# Nanobody side chains at the surface of a Pseudomonadota glycosyl transferase

The target, a glycosyl transferase from Pseudomonadota: MSSRVPTFFINLDHDAGRREALERQLDALGLPHQRFPGVYGKTLPADELARHYDHARATSQSRELTVGEVGCALSHLGVYRAMIEQNLPYALILEDDAKLGPDVPAVLDALAQSVSPDEPVVTLLTHIDRYYKRSARPLTADHRTVKLANYQWLAHGYFVTRAAAKRMVEQLYPVWLAADYWYKFEREGIVQMRAVVPYVIGVQDFDSGSNLEADRAIKSREADDRLGLGHHLRQIFVRKFLYQIFVRPFLGIVKQKKTW

The starting nanobody: QVQLVESGGGLVQPGGSLRLSCAASGFTDFNFALGWFRQDPGKEREFVAALRVLTGSTAYADSVKGRFTISRDNAKNTLYLQMNNPKPEDTAVYYCARSRIGSDLFELSDVAYWGQGTQVTVSS

Structure prediction before any mutation:
């Protein structure tokens, strides 16, 4: 056995093929794991949705979520609660479309040795687009931890400390943010975000669309509409222009190529 | 602290009815199941019925389908088992149970918390 970091994987009841594919990978790597039944938001009764979804806060401080996004957020929050109930210092959390690289066990062991369970840290093991070069710290011979330099989405595979799980349960329920809005979680002071580079978890190629992709495309086009559009666009343009010329070149930001 | 306290057990005639209650406290509504197991003397506890708290989905052992109904009053944090048309083979100690978070409730290994049990006796 190469790792003692427990793995949770989130899987909807009707996605048995995804479950089996992920379980084969976990077994091949010798990773102890347990399934967490995902919440399918479209089947939640409306009164249950209203109890768990803080629509007013979402719309005022972020954006309206789809029922699928609320279900996904409830699924991840459920895993955090399961982690707390089992008094686990750390966990690897996967979605059922994760593709596990061979270095995952060694990376997990190194993370458990380098990060205290009392530090509220989330470490992404999936591809991240950009990171701060100066933030790099050795993790294993082949991998480093880094700080994120921009927005990062997707929650296919990440490492969570007990303190991070407790904070996310306390501050993200009732649901008001998508499960993978990592940038916002850090800006709100909920957790400290890290990532592993080169990444060690990819996405499996299933012949099916994401359960959330259609609904997300609609919601993501809302943008931040709580501000006046004309004024907001001018402020965004000026900030982006000055940022690209005077700030970005001096931050030591590295773009990570997606290789698999 | 999770607590499960059963009540409502007792003697019932075949073909009558009895309702068991379980006062459940110390947890929030989330991804677990609540349910009932029962035990004859000298045997392992066996599954009777379960309810997923978040969705309301229910499941029943084949031996009780159509006769027993599981339900929950969220306002009172109370789980119920309505036992209609009980048979002498339903005589047992009935236990309220809560699953581990993220688990259904079908087998003994699924149970994270047990109640103390309440006796149901169906006269022969």

The site spans helical target residues such as His52, Leu74, Arg81 and Glu85, a strand from Gln34 to Pro37, and loop residues including Asp13, Val39, Leu44 and Tyr173. Numbering is sequential along each chain, with no antibody scheme applied, and every mutation is in the nanobody. All structures and binding effects described here are computed, and none is measured.

## The three binding loops

Arginine in place of Phe30 (CDR1), with threonine in place of Val53 (CDR2), is computed to be unfavorable relative to the starting design. Neither sequence settles into a reliable pose, so contacts offer no explanation.

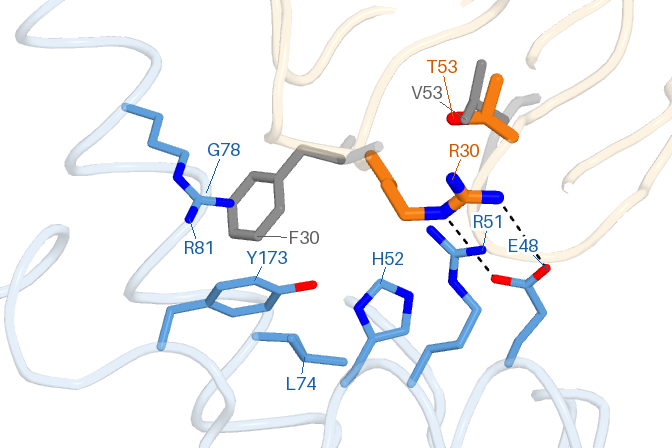
Arg30 and Thr53 with target His52, Leu74 and Tyr173; old side chains are gray, new ones orange and target residues blue. These views use one predicted model apiece and draw its polar contacts as dashes; the text goes by what most predictions agree on, which may be fewer bonds.

With glycine in place of both Ser103 and Tyr113 in CDR3, the modelled interface improves, and this variant becomes the best design so far. A defined pose emerges, although neither glycine keeps steady contact with the target. The effect may be indirect, perhaps through loop conformation.

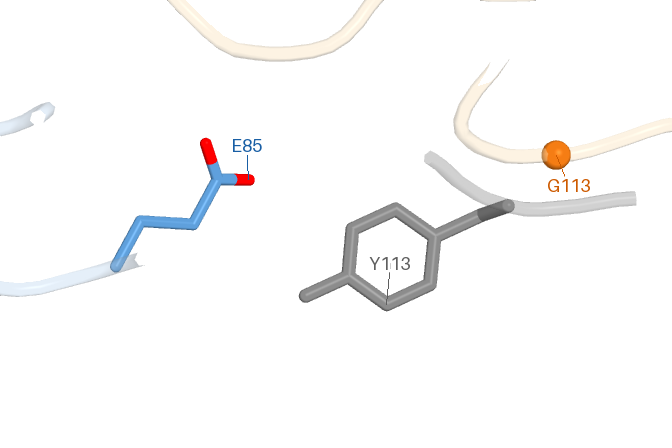
Glycine in place of Tyr113, with target Glu85.

Aspartate in place of Arg52 and alanine in place of Leu54, both in CDR2, are together computed to be strongly unfavorable. Arg52 had formed a salt bridge with target Asp13 and rested on Pro37, despite the like charge of nearby Arg35. Leu54 had lain against target Val39, Leu44 and His52. The pose becomes uncertain, plausibly because one mutation reverses a paired charge while the other removes nonpolar surface.

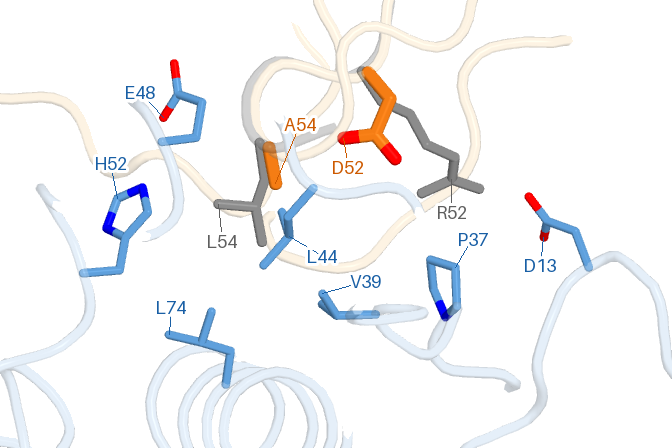
Asp52 and Ala54, laid onto the earlier pose, with target Asp13, Pro37, Val39 and Leu44.

## CDR1 and the helical face

Tyrosine in place of Phe30, with phenylalanine in place of Asn31, improves the modelled interface greatly, and both are carried forward. Asn31 had touched target Phe36 and Gly78; Phe31 also reaches Leu74, Leu77 and Arg81, suggesting that the ring fills a largely nonpolar patch. Tyr30 keeps target His52 but trades Leu74 and Tyr173 for packing and a hydrogen bond with Arg51. The nanobody's Leu54 also gains target Leu74.

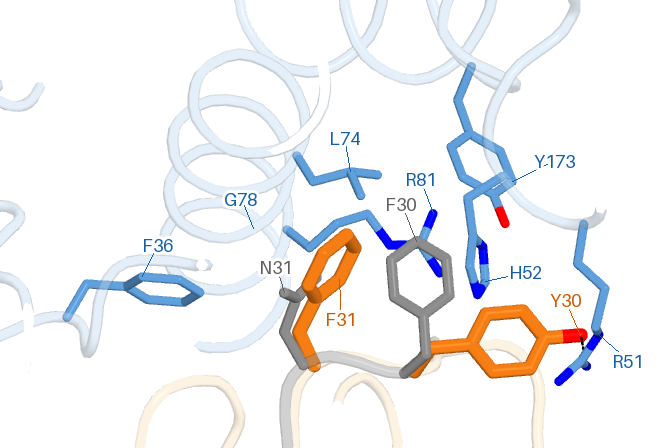
Tyr30 and Phe31 with target Phe36, Arg51, His52, Leu74 and Gly78.

The modelled interface deteriorates sharply with leucine in place of both Asp29 and Gly102, and no reliable pose remains. Leucine cannot reproduce the salt bridge from Asp29 to target Arg81. Gly102 had only grazed the target strand from Arg35 to Pro37, where a branched side chain may be hard to accommodate.

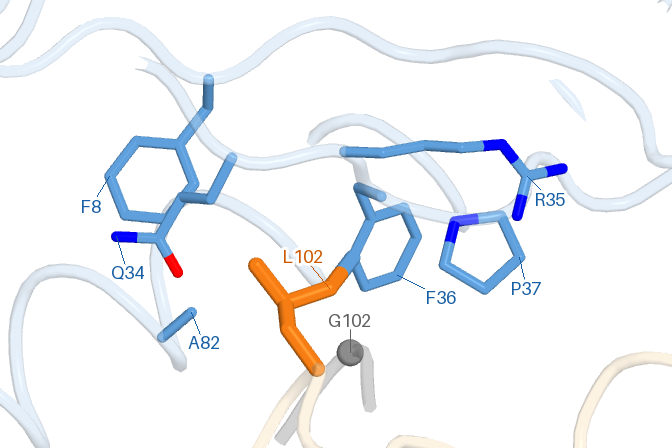
Leucine in place of Gly102, with target Arg35, Phe36 and Pro37.

Asparagine in place of Arg52, with tryptophan in place of Ile101, is computed to be highly unfavorable. Ile101 had nestled against target Arg81, Ala82 and Glu85, its backbone hydrogen-bonding to Glu85. The pose is no longer defined, which could reflect the indole's bulk, the loss of the charge facing target Asp13, or both.

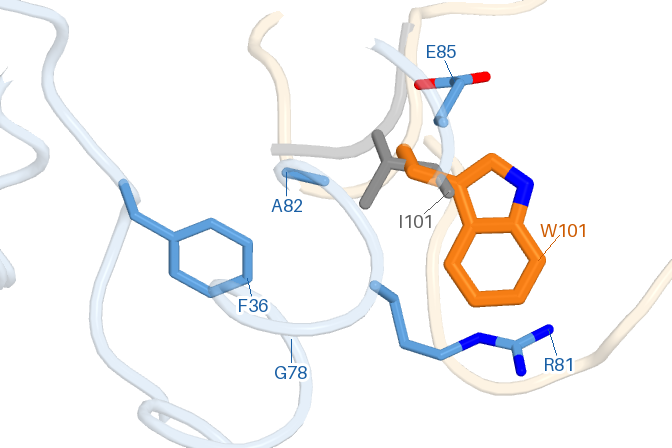
Trp101, laid onto the earlier pose, with target Arg81, Ala82 and Glu85.

Phenylalanine in place of Tyr30, a reversion, together with methionine in place of Leu34, is computed to be favorable and gives a new best design so far. The ring gives up target Arg51, retains His52 and regains Tyr173, while the nanobody's Leu54 loses target Leu74. Neither residue at position 34 makes steady target contact, so the credit cannot be assigned, but the Tyr30 hydrogen bond appears dispensable.

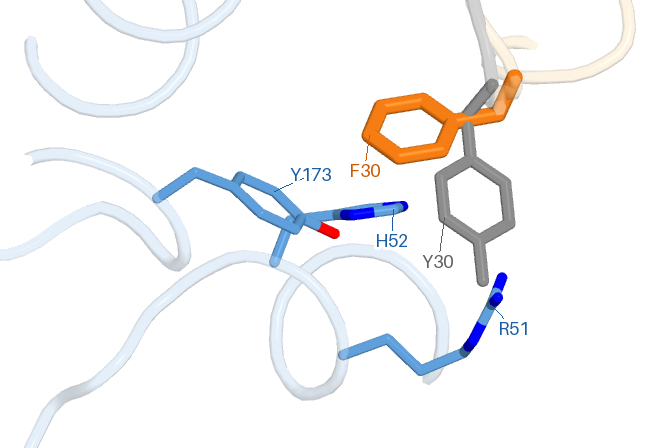
Phenylalanine in place of Tyr30, with target Arg51, His52 and Tyr173.

With glutamate in place of Phe31 and tryptophan in place of Ile101, the modelled interface deteriorates severely. The variant has no dependable pose. A carboxylate probably suits the patch around target Phe36, Leu74 and Leu77 poorly, though the tryptophan, beside the target helix, could also be responsible.

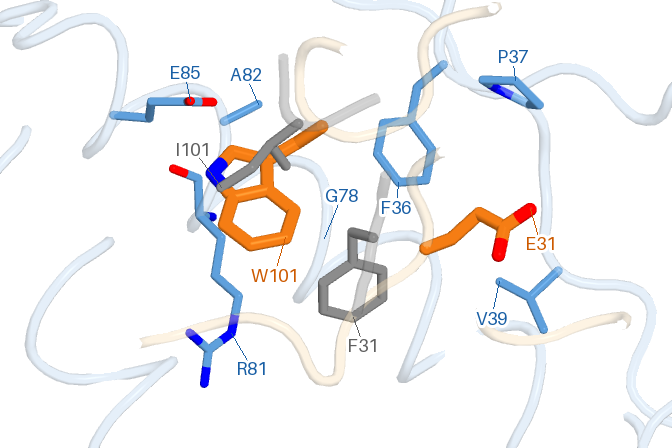
Glu31 and Trp101 with target Phe36, Gly78, Arg81 and Glu85.

## The strand and its neighbours

Methionine in place of Leu54, with asparagine in place of Gly102, is computed to be very unfavorable. Met54 keeps target Val39 and His52 but exchanges Leu44 for Leu74. Asn102 lies against target Phe36 and hydrogen-bonds to Gln34 and the Arg35 backbone. Meanwhile, the nanobody's Phe31 loses target Phe36, and its Arg100 loses a hydrogen bond to target Gln34, so the new contacts seem to displace existing ones. Its Phe30 now touches target Arg51, whose charge also comes close to the nanobody's Arg72.

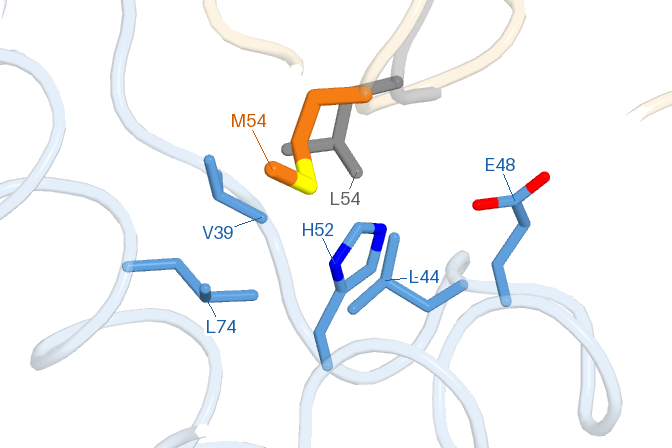
Methionine in place of Leu54, with target Val39, Leu44, His52 and Leu74.

Asparagine in place of Asp29 and glutamate in place of Asp104 make an unfavorable pair in the computation. Asp104 had only brushed target Arg35, whereas the longer Glu104 forms a salt bridge with it. However, Asn29 rests on target Arg81 without the former charge pairing, and the bond from Arg100 to target Gln34 disappears. These losses may outweigh the gain.

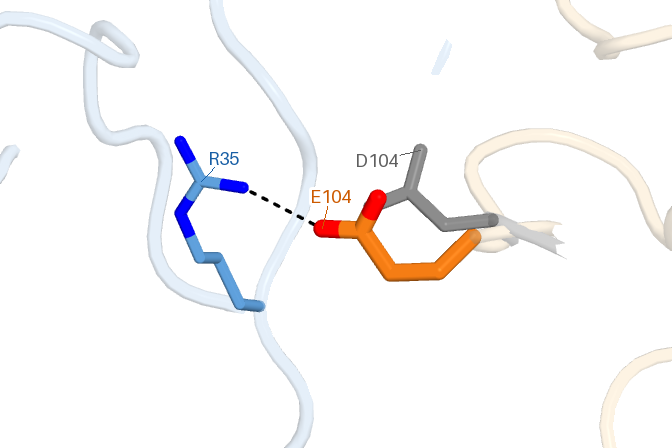
Glutamate in place of Asp104, with target Arg35.

When serine in place of Gly102 accompanies glutamate in place of Asp104, the modelled interface deteriorates. Ser102 sits against target Phe36, and Glu104 again pairs with target Arg35. These apparent gains leave the outcome unexplained.

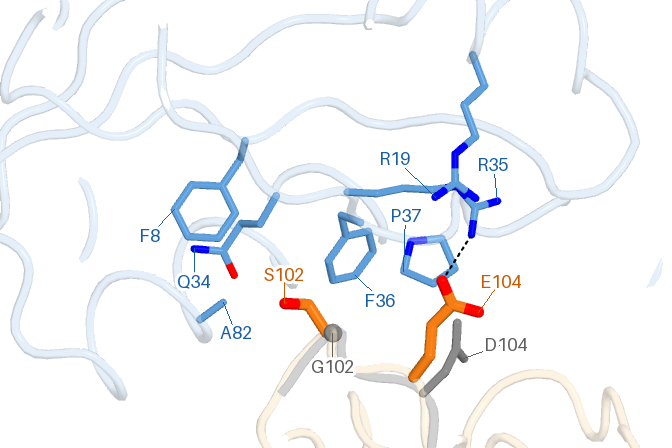
Ser102 and Glu104 with target Arg35, Phe36 and Pro37.

Tyrosine in place of Asp29, with leucine in place of Gly102, is computed to be markedly unfavorable. As with the earlier pair of leucines, the pose is uncertain. Both variants remove the charge facing target Arg81 and add bulk beside the strand, so these possible causes remain entangled.

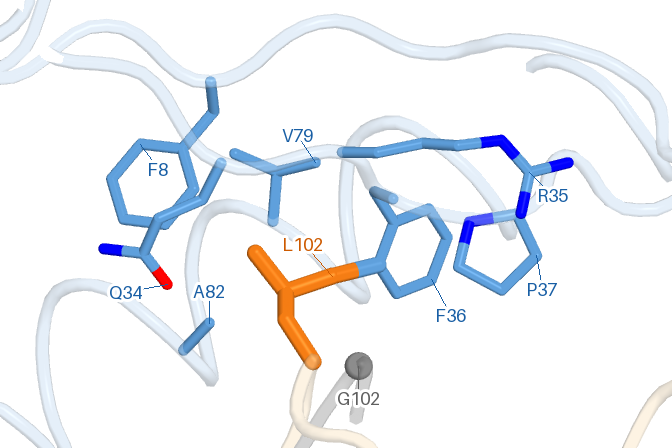
Leucine in place of Gly102, with target Gln34, Arg35, Phe36 and Pro37.

Valine in place of Phe31 and asparagine in place of Arg100 cause a steep deterioration of the modelled interface, leaving no trustworthy pose. Valine is nonpolar but probably too small to span target Phe36, Leu74 and Leu77. Asparagine may be too short to reach target Gln34.

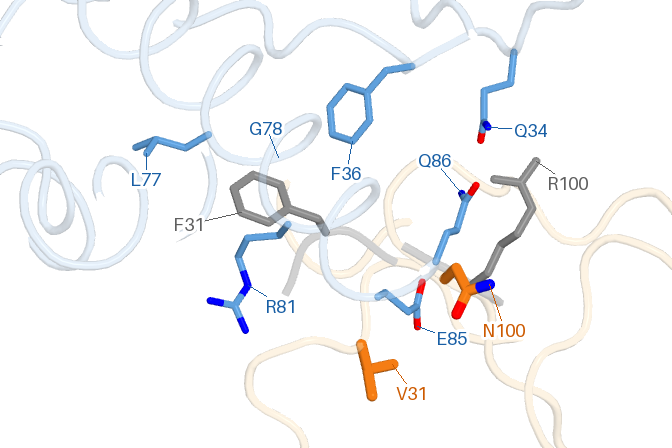
Val31 and Asn100, laid onto the earlier pose, with target Gln34, Phe36, Leu77 and Arg81.

Alanine in place of Arg100, with lysine in place of Gly102, is computed to be strongly unfavorable. Ala100 forfeits the hydrogen bond to target Gln34 and scarcely meets Glu85. Lys102 skims the strand much as glycine did, adding no firm contact while possibly bringing positive charge near target Arg35.

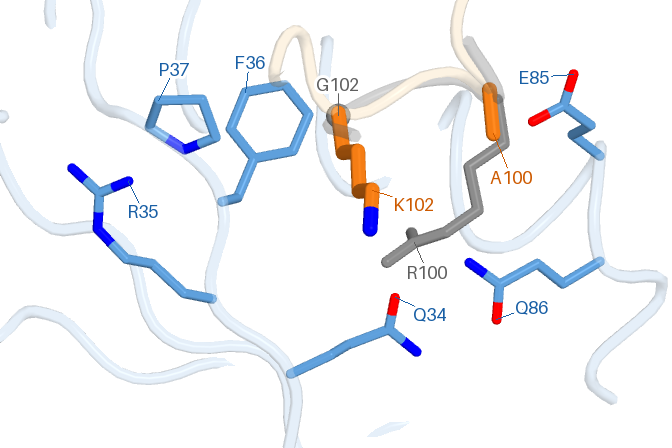
Ala100 and Lys102 with target Gln34, Arg35, Phe36 and Glu85.

## The interface as a whole

The best design overall carries Phe31, Met34, Gly103 and Gly113: QVQLVESGGGLVQPGGSLRLSCAASGFTDFFFAMGWFRQDPGKEREFVAALRVLTGSTAYADSVKGRFTISRDNAKNTLYLQMNNPKPEDTAVYYCARSRIGGDLFELSDVAGWGQGTQVTVSS

It is computed to be far more favorable than the starting nanobody, although confidence in its interface is only moderate.

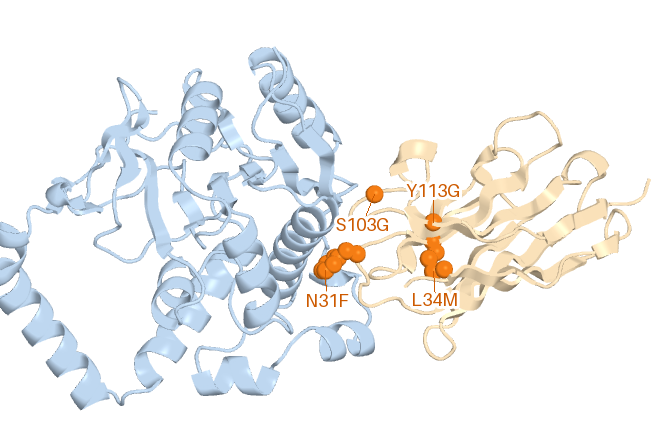
The final complex, with the target pale blue, the nanobody pale orange and side chains that differ from the start as orange spheres.

Because mutations came in pairs, the preferences at single positions are inferences. The predictions favor a nonpolar centre: phenylalanine at 31 against target Phe36, Leu74 and Leu77, phenylalanine at 30 against His52 and Tyr173, leucine at 54 against Val39 and Leu44, and isoleucine at 101 against Ala82 and its neighbours.

Around this centre they favor complementary polar groups, with Asp29 facing target Arg81, Arg52 facing target Asp13, and Arg100 reaching target Gln34. Two untested nanobody residues also make contacts: Arg98 forms a salt bridge with target Glu85, and framework Asn74 hydrogen-bonds to target Glu48.

The predictions also favor retaining glycine at 102, 103 and 113. They argue against removing the paired charges, a small or acidic residue at 31, tryptophan at 101, and extra contacts with the strand from positions 102 and 104, which bring no computed benefit in any variant tried.